Target, the mitochondrial 10 kDa heat shock protein: MAAAIKKIIPMLDRILIQRAEALTKTKGGIVLPEKSIGKVLEGTVVAVGPGARNASTGNHIPIGVKEGDRVLLPEFGGTKVNLEGDEKQELILFRESDILAKLE

Starting antibody Fv, numbered sequentially along each chain: VH: EVQLVESGGGLVQPGRSLRLSCAASGFTFDDHVMHWVRQAPGKGLEWVSGISASGSYRGYADSVKGRFTISRDNAKNSLYLQMNSLRAEDTALYYCAKLEITVYVLSFRFGVWGQGTMVTVSS VL: DIQMTQSPSSVSASVGDRVTITCRATQGSEYSLAWYQQKPGKAPKLLIYALDNLESGVPSRFSGSGSGTDFTLTISSLQPEDFATYYCQQGDFFDFTFGGGTKVEIK

Every structure and every effect on binding described here is a computational prediction, not a measurement.

Problem: The starting Fv is the first working design. What does VH T102G, in CDR-H3, do to it?

Solution: Computed binding stays about level. VH Thr102 rests against target Ile5, whereas glycine has no side chain and keeps no steady contact. VL Tyr31 also loses touch with target Asp86. Neither contact appears essential, and the working design is unchanged.

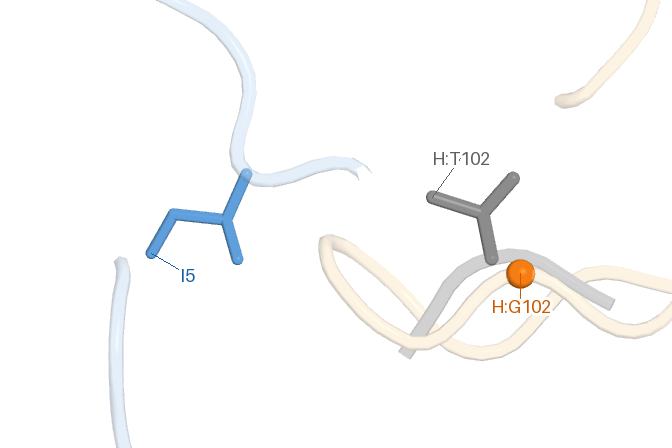
VH T102G beside target Ile5, with the old side chain gray, the new one orange and target residues blue, as in all close-ups. Each close-up shows one of several predicted models, with close polar atoms joined by dashes; the text follows the consensus of the predictions, so the two can differ.

Problem: How does a design with VL F94T, in CDR-L3, compare?

Solution: Computed binding goes down. VL Phe94 lies against target Gly68, and with threonine the antibody cannot be placed reliably on the target. Glycine leaves its backbone exposed, so a broad ring plausibly covers it better than a short, branched side chain. Phe94 stays.

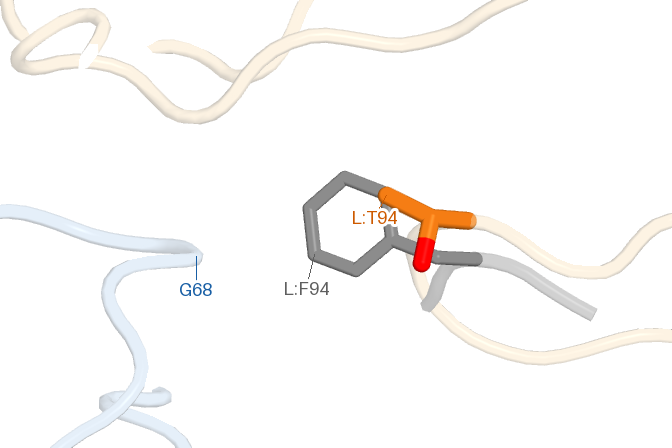
VL F94T with target Gly68.

Problem: What follows from VH S52N, in CDR-H2?

Solution: This replacement sends computed binding down. VH Ser52 fits against target Gly68 and Asp69 and hydrogen-bonds to the latter. Asparagine can also donate a hydrogen bond, but its longer side chain may not suit the spacing. The new complex is too uncertain to check this, and serine is kept.

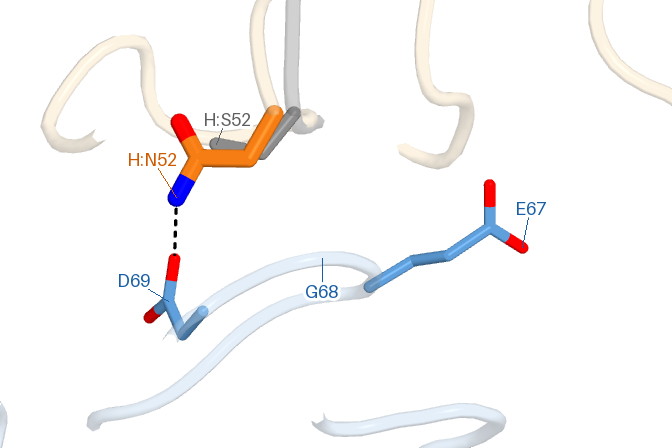
VH S52N with target Glu67, Gly68 and Asp69.

Problem: What happens with VL Y49S + F93L, one in the framework and one in CDR-L3?

Solution: Computed binding goes down sharply. VL Tyr49 only grazes target Ile5, while VL Phe93 covers target Thr44, Val46 and Gly68 on the strands. No dependable arrangement emerges once both rings are gone. The broader contact makes Phe93 the likelier loss, but the two effects cannot be separated. Neither replacement is kept.

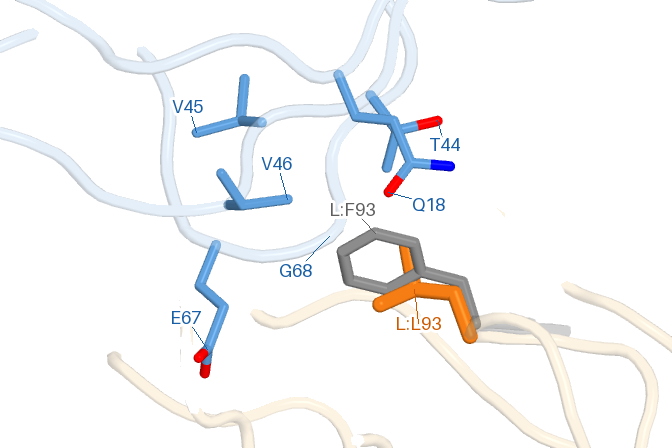
VL F93L with target Gln18, Thr44, Val46 and Gly68.

Problem: VL D92E lengthens an acidic side chain in CDR-L3. What is the effect?

Solution: There is little change in computed binding. VL Asp92 hardly reaches target Gln18, whereas glutamate hydrogen-bonds to it. Elsewhere, VH Leu106 gains contact with target Val46 and Leu91, and VH Ser54 loses contact with target Lys66. A new hydrogen bond need not bring a net gain, and the working design retains Asp92.

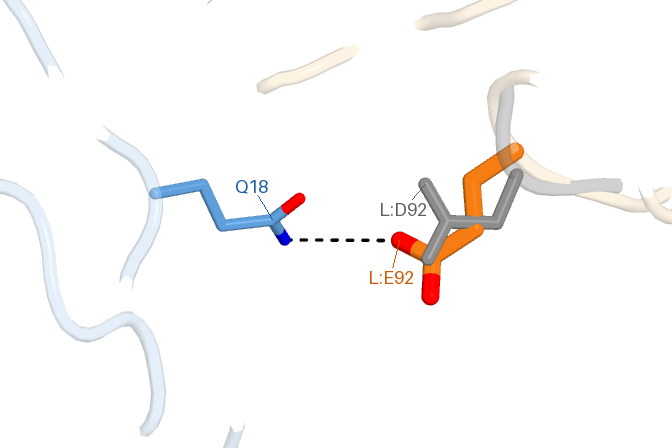
VL D92E with target Gln18.

Problem: How does a design carrying VH S52G fare?

Solution: Its computed binding goes down, and its position on the target becomes uncertain. Glycine lacks the hydroxyl that VH Ser52 offers target Asp69, and it may also loosen the loop. Together with the asparagine design, this suggests that neither small size nor polarity is enough alone. Ser52 remains.

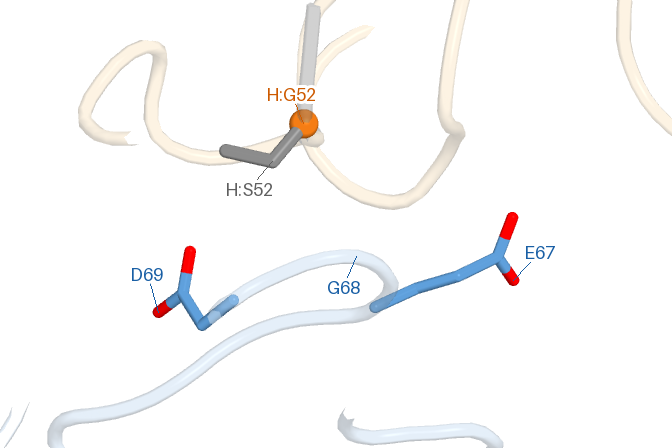
VH S52G with target Glu67, Gly68 and Asp69.

Problem: VH V103S puts a polar residue in place of a nonpolar one in CDR-H3. What results?

Solution: Computed binding goes up. VH Val103 leans on target Lys7, Ile8 and Leu16. Serine instead hydrogen-bonds to the backbone of target Ile8, while its own backbone pairs with that of target Lys6. Nearby, VH Thr102 gains contact with target Lys6, VH Tyr104 with target Ile5, and VH Leu106 with target Val46. This target loop seems to reward a small partner for its backbone more than hydrophobic cover. The working design now carries V103S.

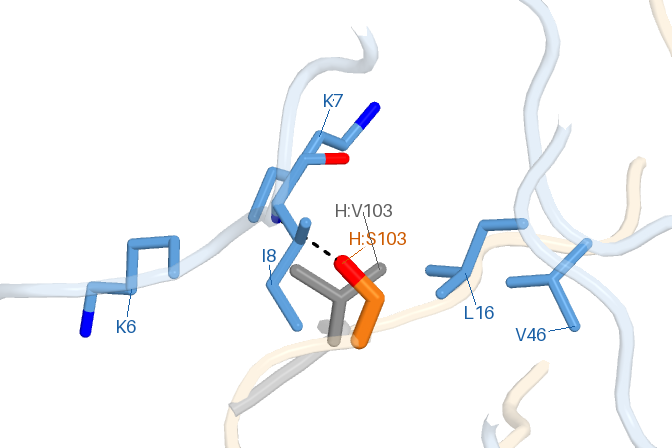
VH V103S with target Lys6, Lys7, Ile8, Leu16 and Val46.

Problem: What does the larger ring of VL F93W do?

Solution: With tryptophan, computed binding goes up. VL Trp93 preserves the contacts of phenylalanine with target Thr44, Val46 and Gly68, extends to Val45 and Glu67, and hydrogen-bonds to Gln18. The indole offers both a wider face and an NH donor, which probably suits this partly polar surface. A hydrogen bond between VL Tyr49 and target Lys6 is lost along the way. F93W joins the working design.

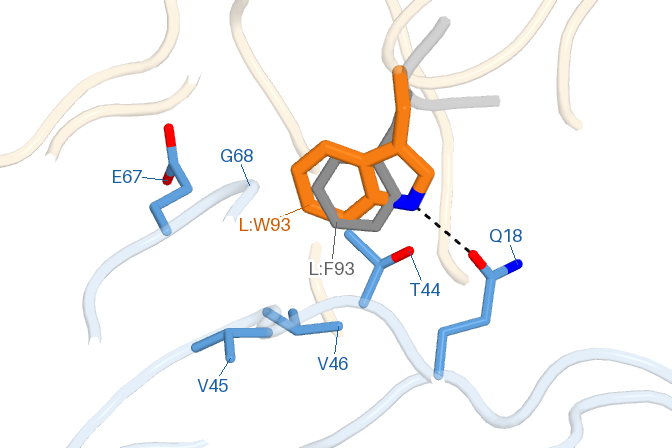
VL F93W with target Gln18, Thr44, Val45, Val46, Glu67 and Gly68.

Problem: What is the effect of a tryptophan in CDR-H2, through VH S52W?

Solution: Computed binding goes down a long way. The compact VH Ser52 sits directly against target Gly68 and Asp69, where an indole would probably crowd the strand as well as remove the serine's hydrogen bond. That is an inference, since the design yields no trustworthy complex. The replacement is dropped.

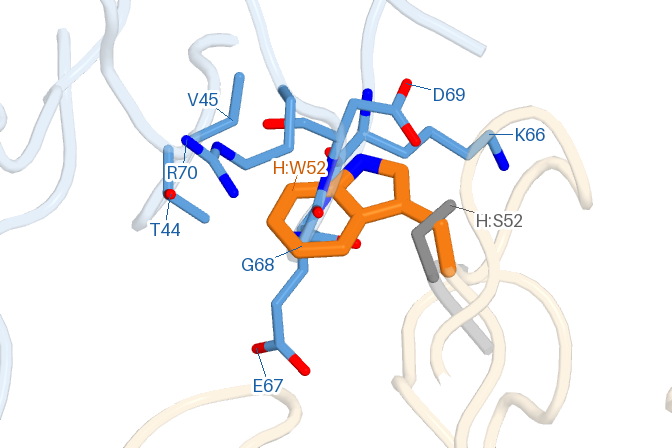
VH S52W laid onto the earlier design's pose, with target Thr44, Val45 and Lys66 through Arg70.

Problem: VL N53R adds a positive charge to CDR-L2. How does the design compare?

Solution: Computed binding holds roughly steady. Neither asparagine nor arginine makes lasting contact with the target from this position, which may be why the charge matters little. Elsewhere, VH Tyr57 gains contact with target Glu104. The working design keeps VL Asn53.

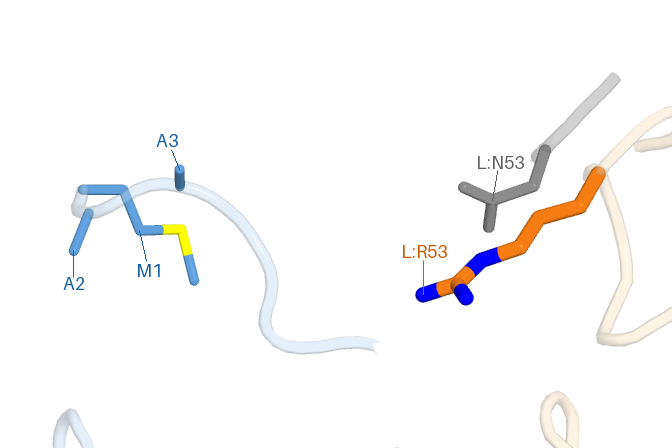
VL N53R with target Met1, Ala2 and Ala3.

Problem: What comes of VH L106A, in CDR-H3?

Solution: The shorter side chain takes computed binding down. VH Leu106 nestles against target Gln18 and Val46, and its backbone hydrogen-bonds to target Gln89. Alanine keeps that bond and touches Gln89, but no longer reaches Gln18 or Val46. A new bond from the VH Val105 backbone to Gln89 apparently does not make up for the lost packing. Leu106 stays.

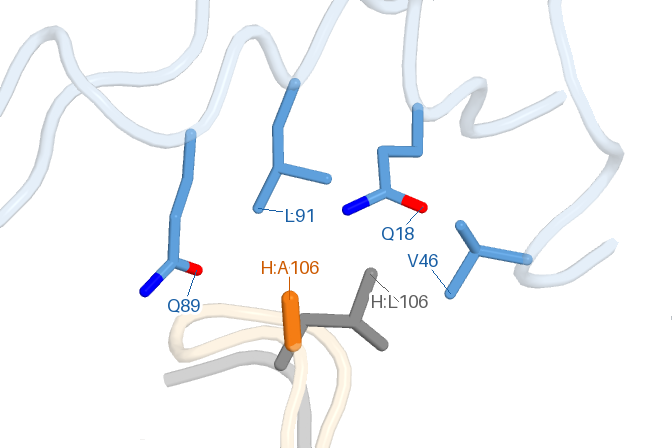
VH L106A with target Gln18, Val46, Gln89 and Leu91.

Problem: How does VH S54E, in CDR-H2, affect the working design?

Solution: Computed binding goes down. VH Ser54 touches target Lys66 and hydrogen-bonds to target Asp69. Glutamate keeps the lysine contact but loses the bond, and its charge may be unwelcome near the aspartate. In CDR-H3, contact with target Ile5 passes from VH Tyr104 to VH Thr102, and the Tyr104 backbone pairs with that of target Lys6. The design is set aside.

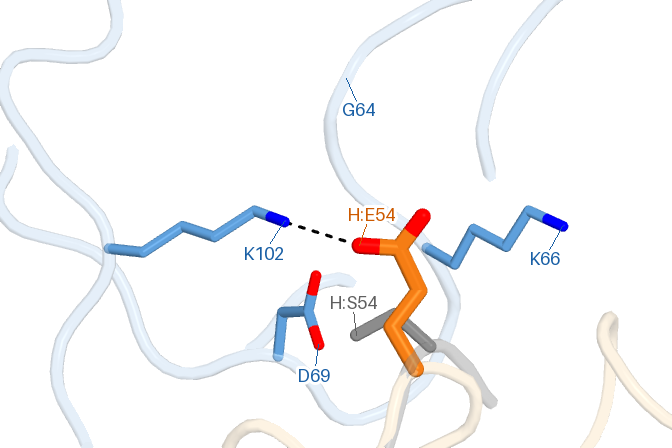
VH S54E with target Gly64, Lys66, Asp69 and Lys102.

Problem: What do VH S103P + VL W93F do together?

Solution: They drive computed binding down steeply. VH Pro103 touches target Val46 but cannot donate the serine's hydrogen bond to the target Ile8 backbone. VL Phe93 gives up the bond to target Gln18 and the reach to Val45 and Glu67. Other CDR-H3 contacts rearrange, with VH Leu106 losing its backbone bond to target Gln89. Each replacement removes a residue that helped earlier, so both may contribute, in unknown shares. Ser103 and Trp93 remain.

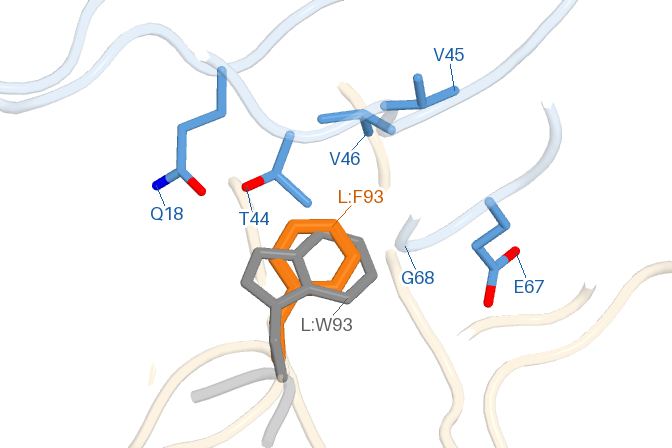
VL W93F with target Gln18, Thr44, Val45, Val46, Glu67 and Gly68.

Problem: VL F94I exchanges one hydrophobic residue for another. What is the outcome?

Solution: Computed binding goes down by a wide margin. The VL Phe94 ring that covers target Gly68 is gone, and the prediction settles on no clear binding arrangement. Isoleucine and threonine both branch close to the backbone and lack a flat face, so shape seems to count for more here than hydrophobicity alone. Isoleucine is not adopted.

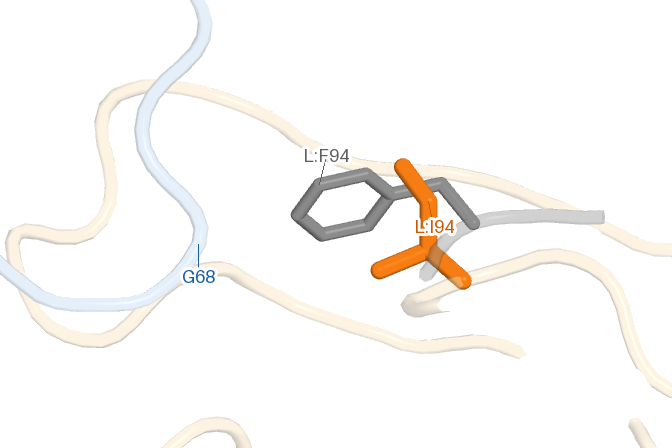
VL F94I with target Gly68.

Problem: How does CDR-H2 respond to VH A53S + S56T?

Solution: For this pair, computed binding goes down. VH Ser53 keeps the alanine's contacts with target Lys66 and Glu67, including backbone pairing with Glu67, and adds a hydrogen bond to that backbone. VH Thr56, like serine, bonds to target Asp69 and touches target Lys102. VH Ile101 also gains contact with target Val46. These contacts do not explain the decline, and neither replacement can be singled out. Both are dropped.

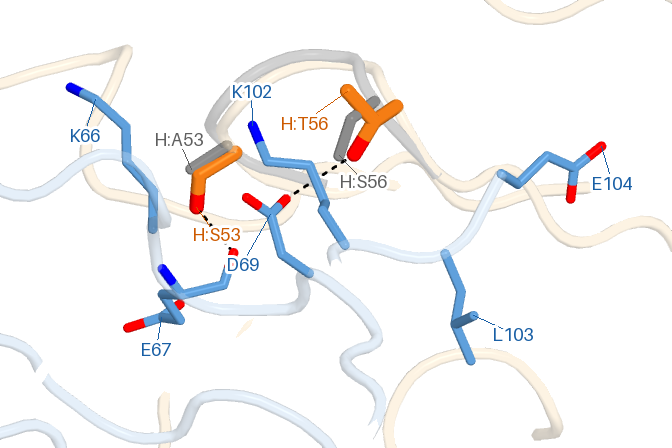
VH A53S + S56T with target Lys66, Glu67, Asp69 and Lys102 through Glu104.

Problem: What happens when VH S54N introduces a neutral amide?

Solution: Computed binding goes down sharply. VH Asn54 still hydrogen-bonds to target Asp69 but loses the serine's contact with target Lys66. Glutamate makes the opposite trade, so the position may need both interactions at once, although the contacts do not account for the size of this fall. Ser54 is retained.

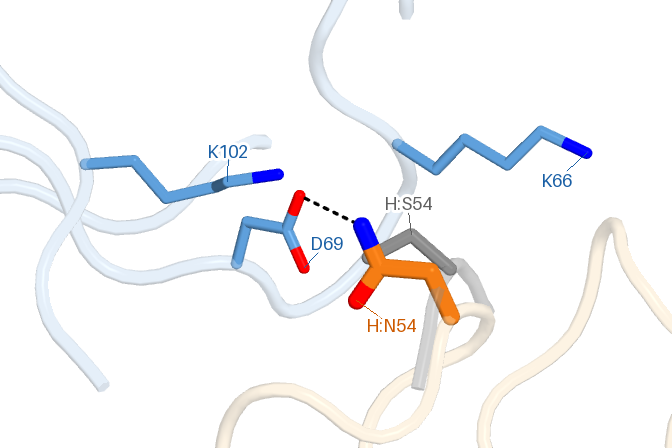
VH S54N with target Lys66, Asp69 and Lys102.

Problem: How does a design with VL Y31N + F94Y, in CDR-L1 and CDR-L3, compare?

Solution: Here computed binding goes up. VL Tyr31 only brushes target Lys88 and Gln89, and asparagine stays in marginal contact with Gln89. VL Tyr94 keeps a ring against target Gly68 and adds a hydrogen bond to its backbone. That bond is a plausible source of the gain, but neither replacement is tested alone. Both enter the working design.

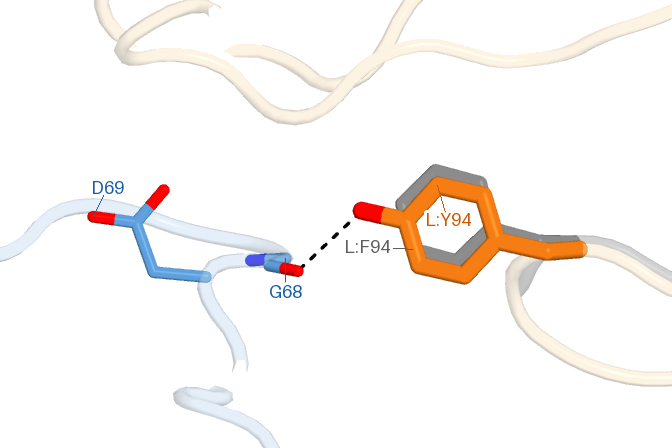
VL F94Y with target Gly68 and Asp69.

The best design overall carries VH V103S with VL Y31N + F93W + F94Y. Its computed binding is far above that of the starting Fv, and its interface is predicted with confidence.

Final sequence: VH: EVQLVESGGGLVQPGRSLRLSCAASGFTFDDHVMHWVRQAPGKGLEWVSGISASGSYRGYADSVKGRFTISRDNAKNSLYLQMNSLRAEDTALYYCAKLEITSYVLSFRFGVWGQGTMVTVSS VL: DIQMTQSPSSVSASVGDRVTITCRATQGSENSLAWYQQKPGKAPKLLIYALDNLESGVPSRFSGSGSGTDFTLTISSLQPEDFATYYCQQGDWYDFTFGGGTKVEIK

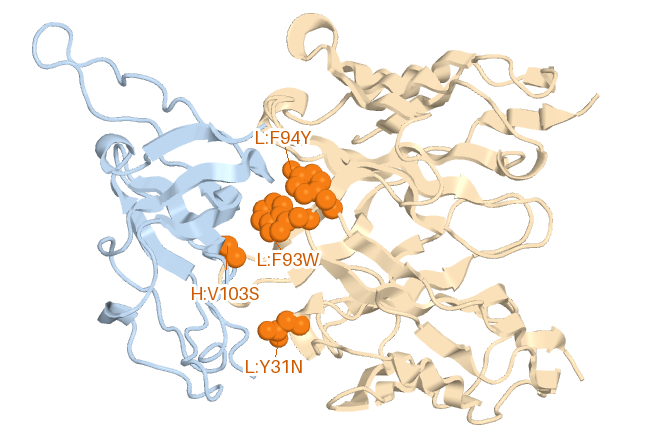
The whole final complex, with the target pale blue, the binder pale orange and the side chains that differ from the start shown as orange spheres.

Against this target, the predictions favor a binder that holds the stretch from target Lys66 to Arg70 with closely fitted polar contacts. VH Asp30 and Asp31 form salt bridges with target Lys66, though neither is varied here, and the backbones of VH Val33 and Ala53 bond to target Glu67. VH Ser52, Ser54 and Ser56 supply small hydroxyl side chains for target Asp69, and serine is preferred to every alternative tried at VH 52 and 54.

In CDR-L3, the predictions favor aromatic rings that can also hydrogen-bond: VL Trp93 over target Thr44 to Val46 with a bond to Gln18, and VL Tyr94 over target Gly68. In CDR-H3, they favor a small donor at VH 103 for the target Ile8 backbone, and the reach of leucine at VH 106 toward target Gln18 and Val46.

They weigh against adding bulk to the CDR-H2 serines, removing the hydroxyl at VH 52, shortening VH Leu106, or trading the CDR-L3 rings for nonaromatic side chains. The replacements tried at VH 102, VL 53 and VL 92 leave computed binding much as it is.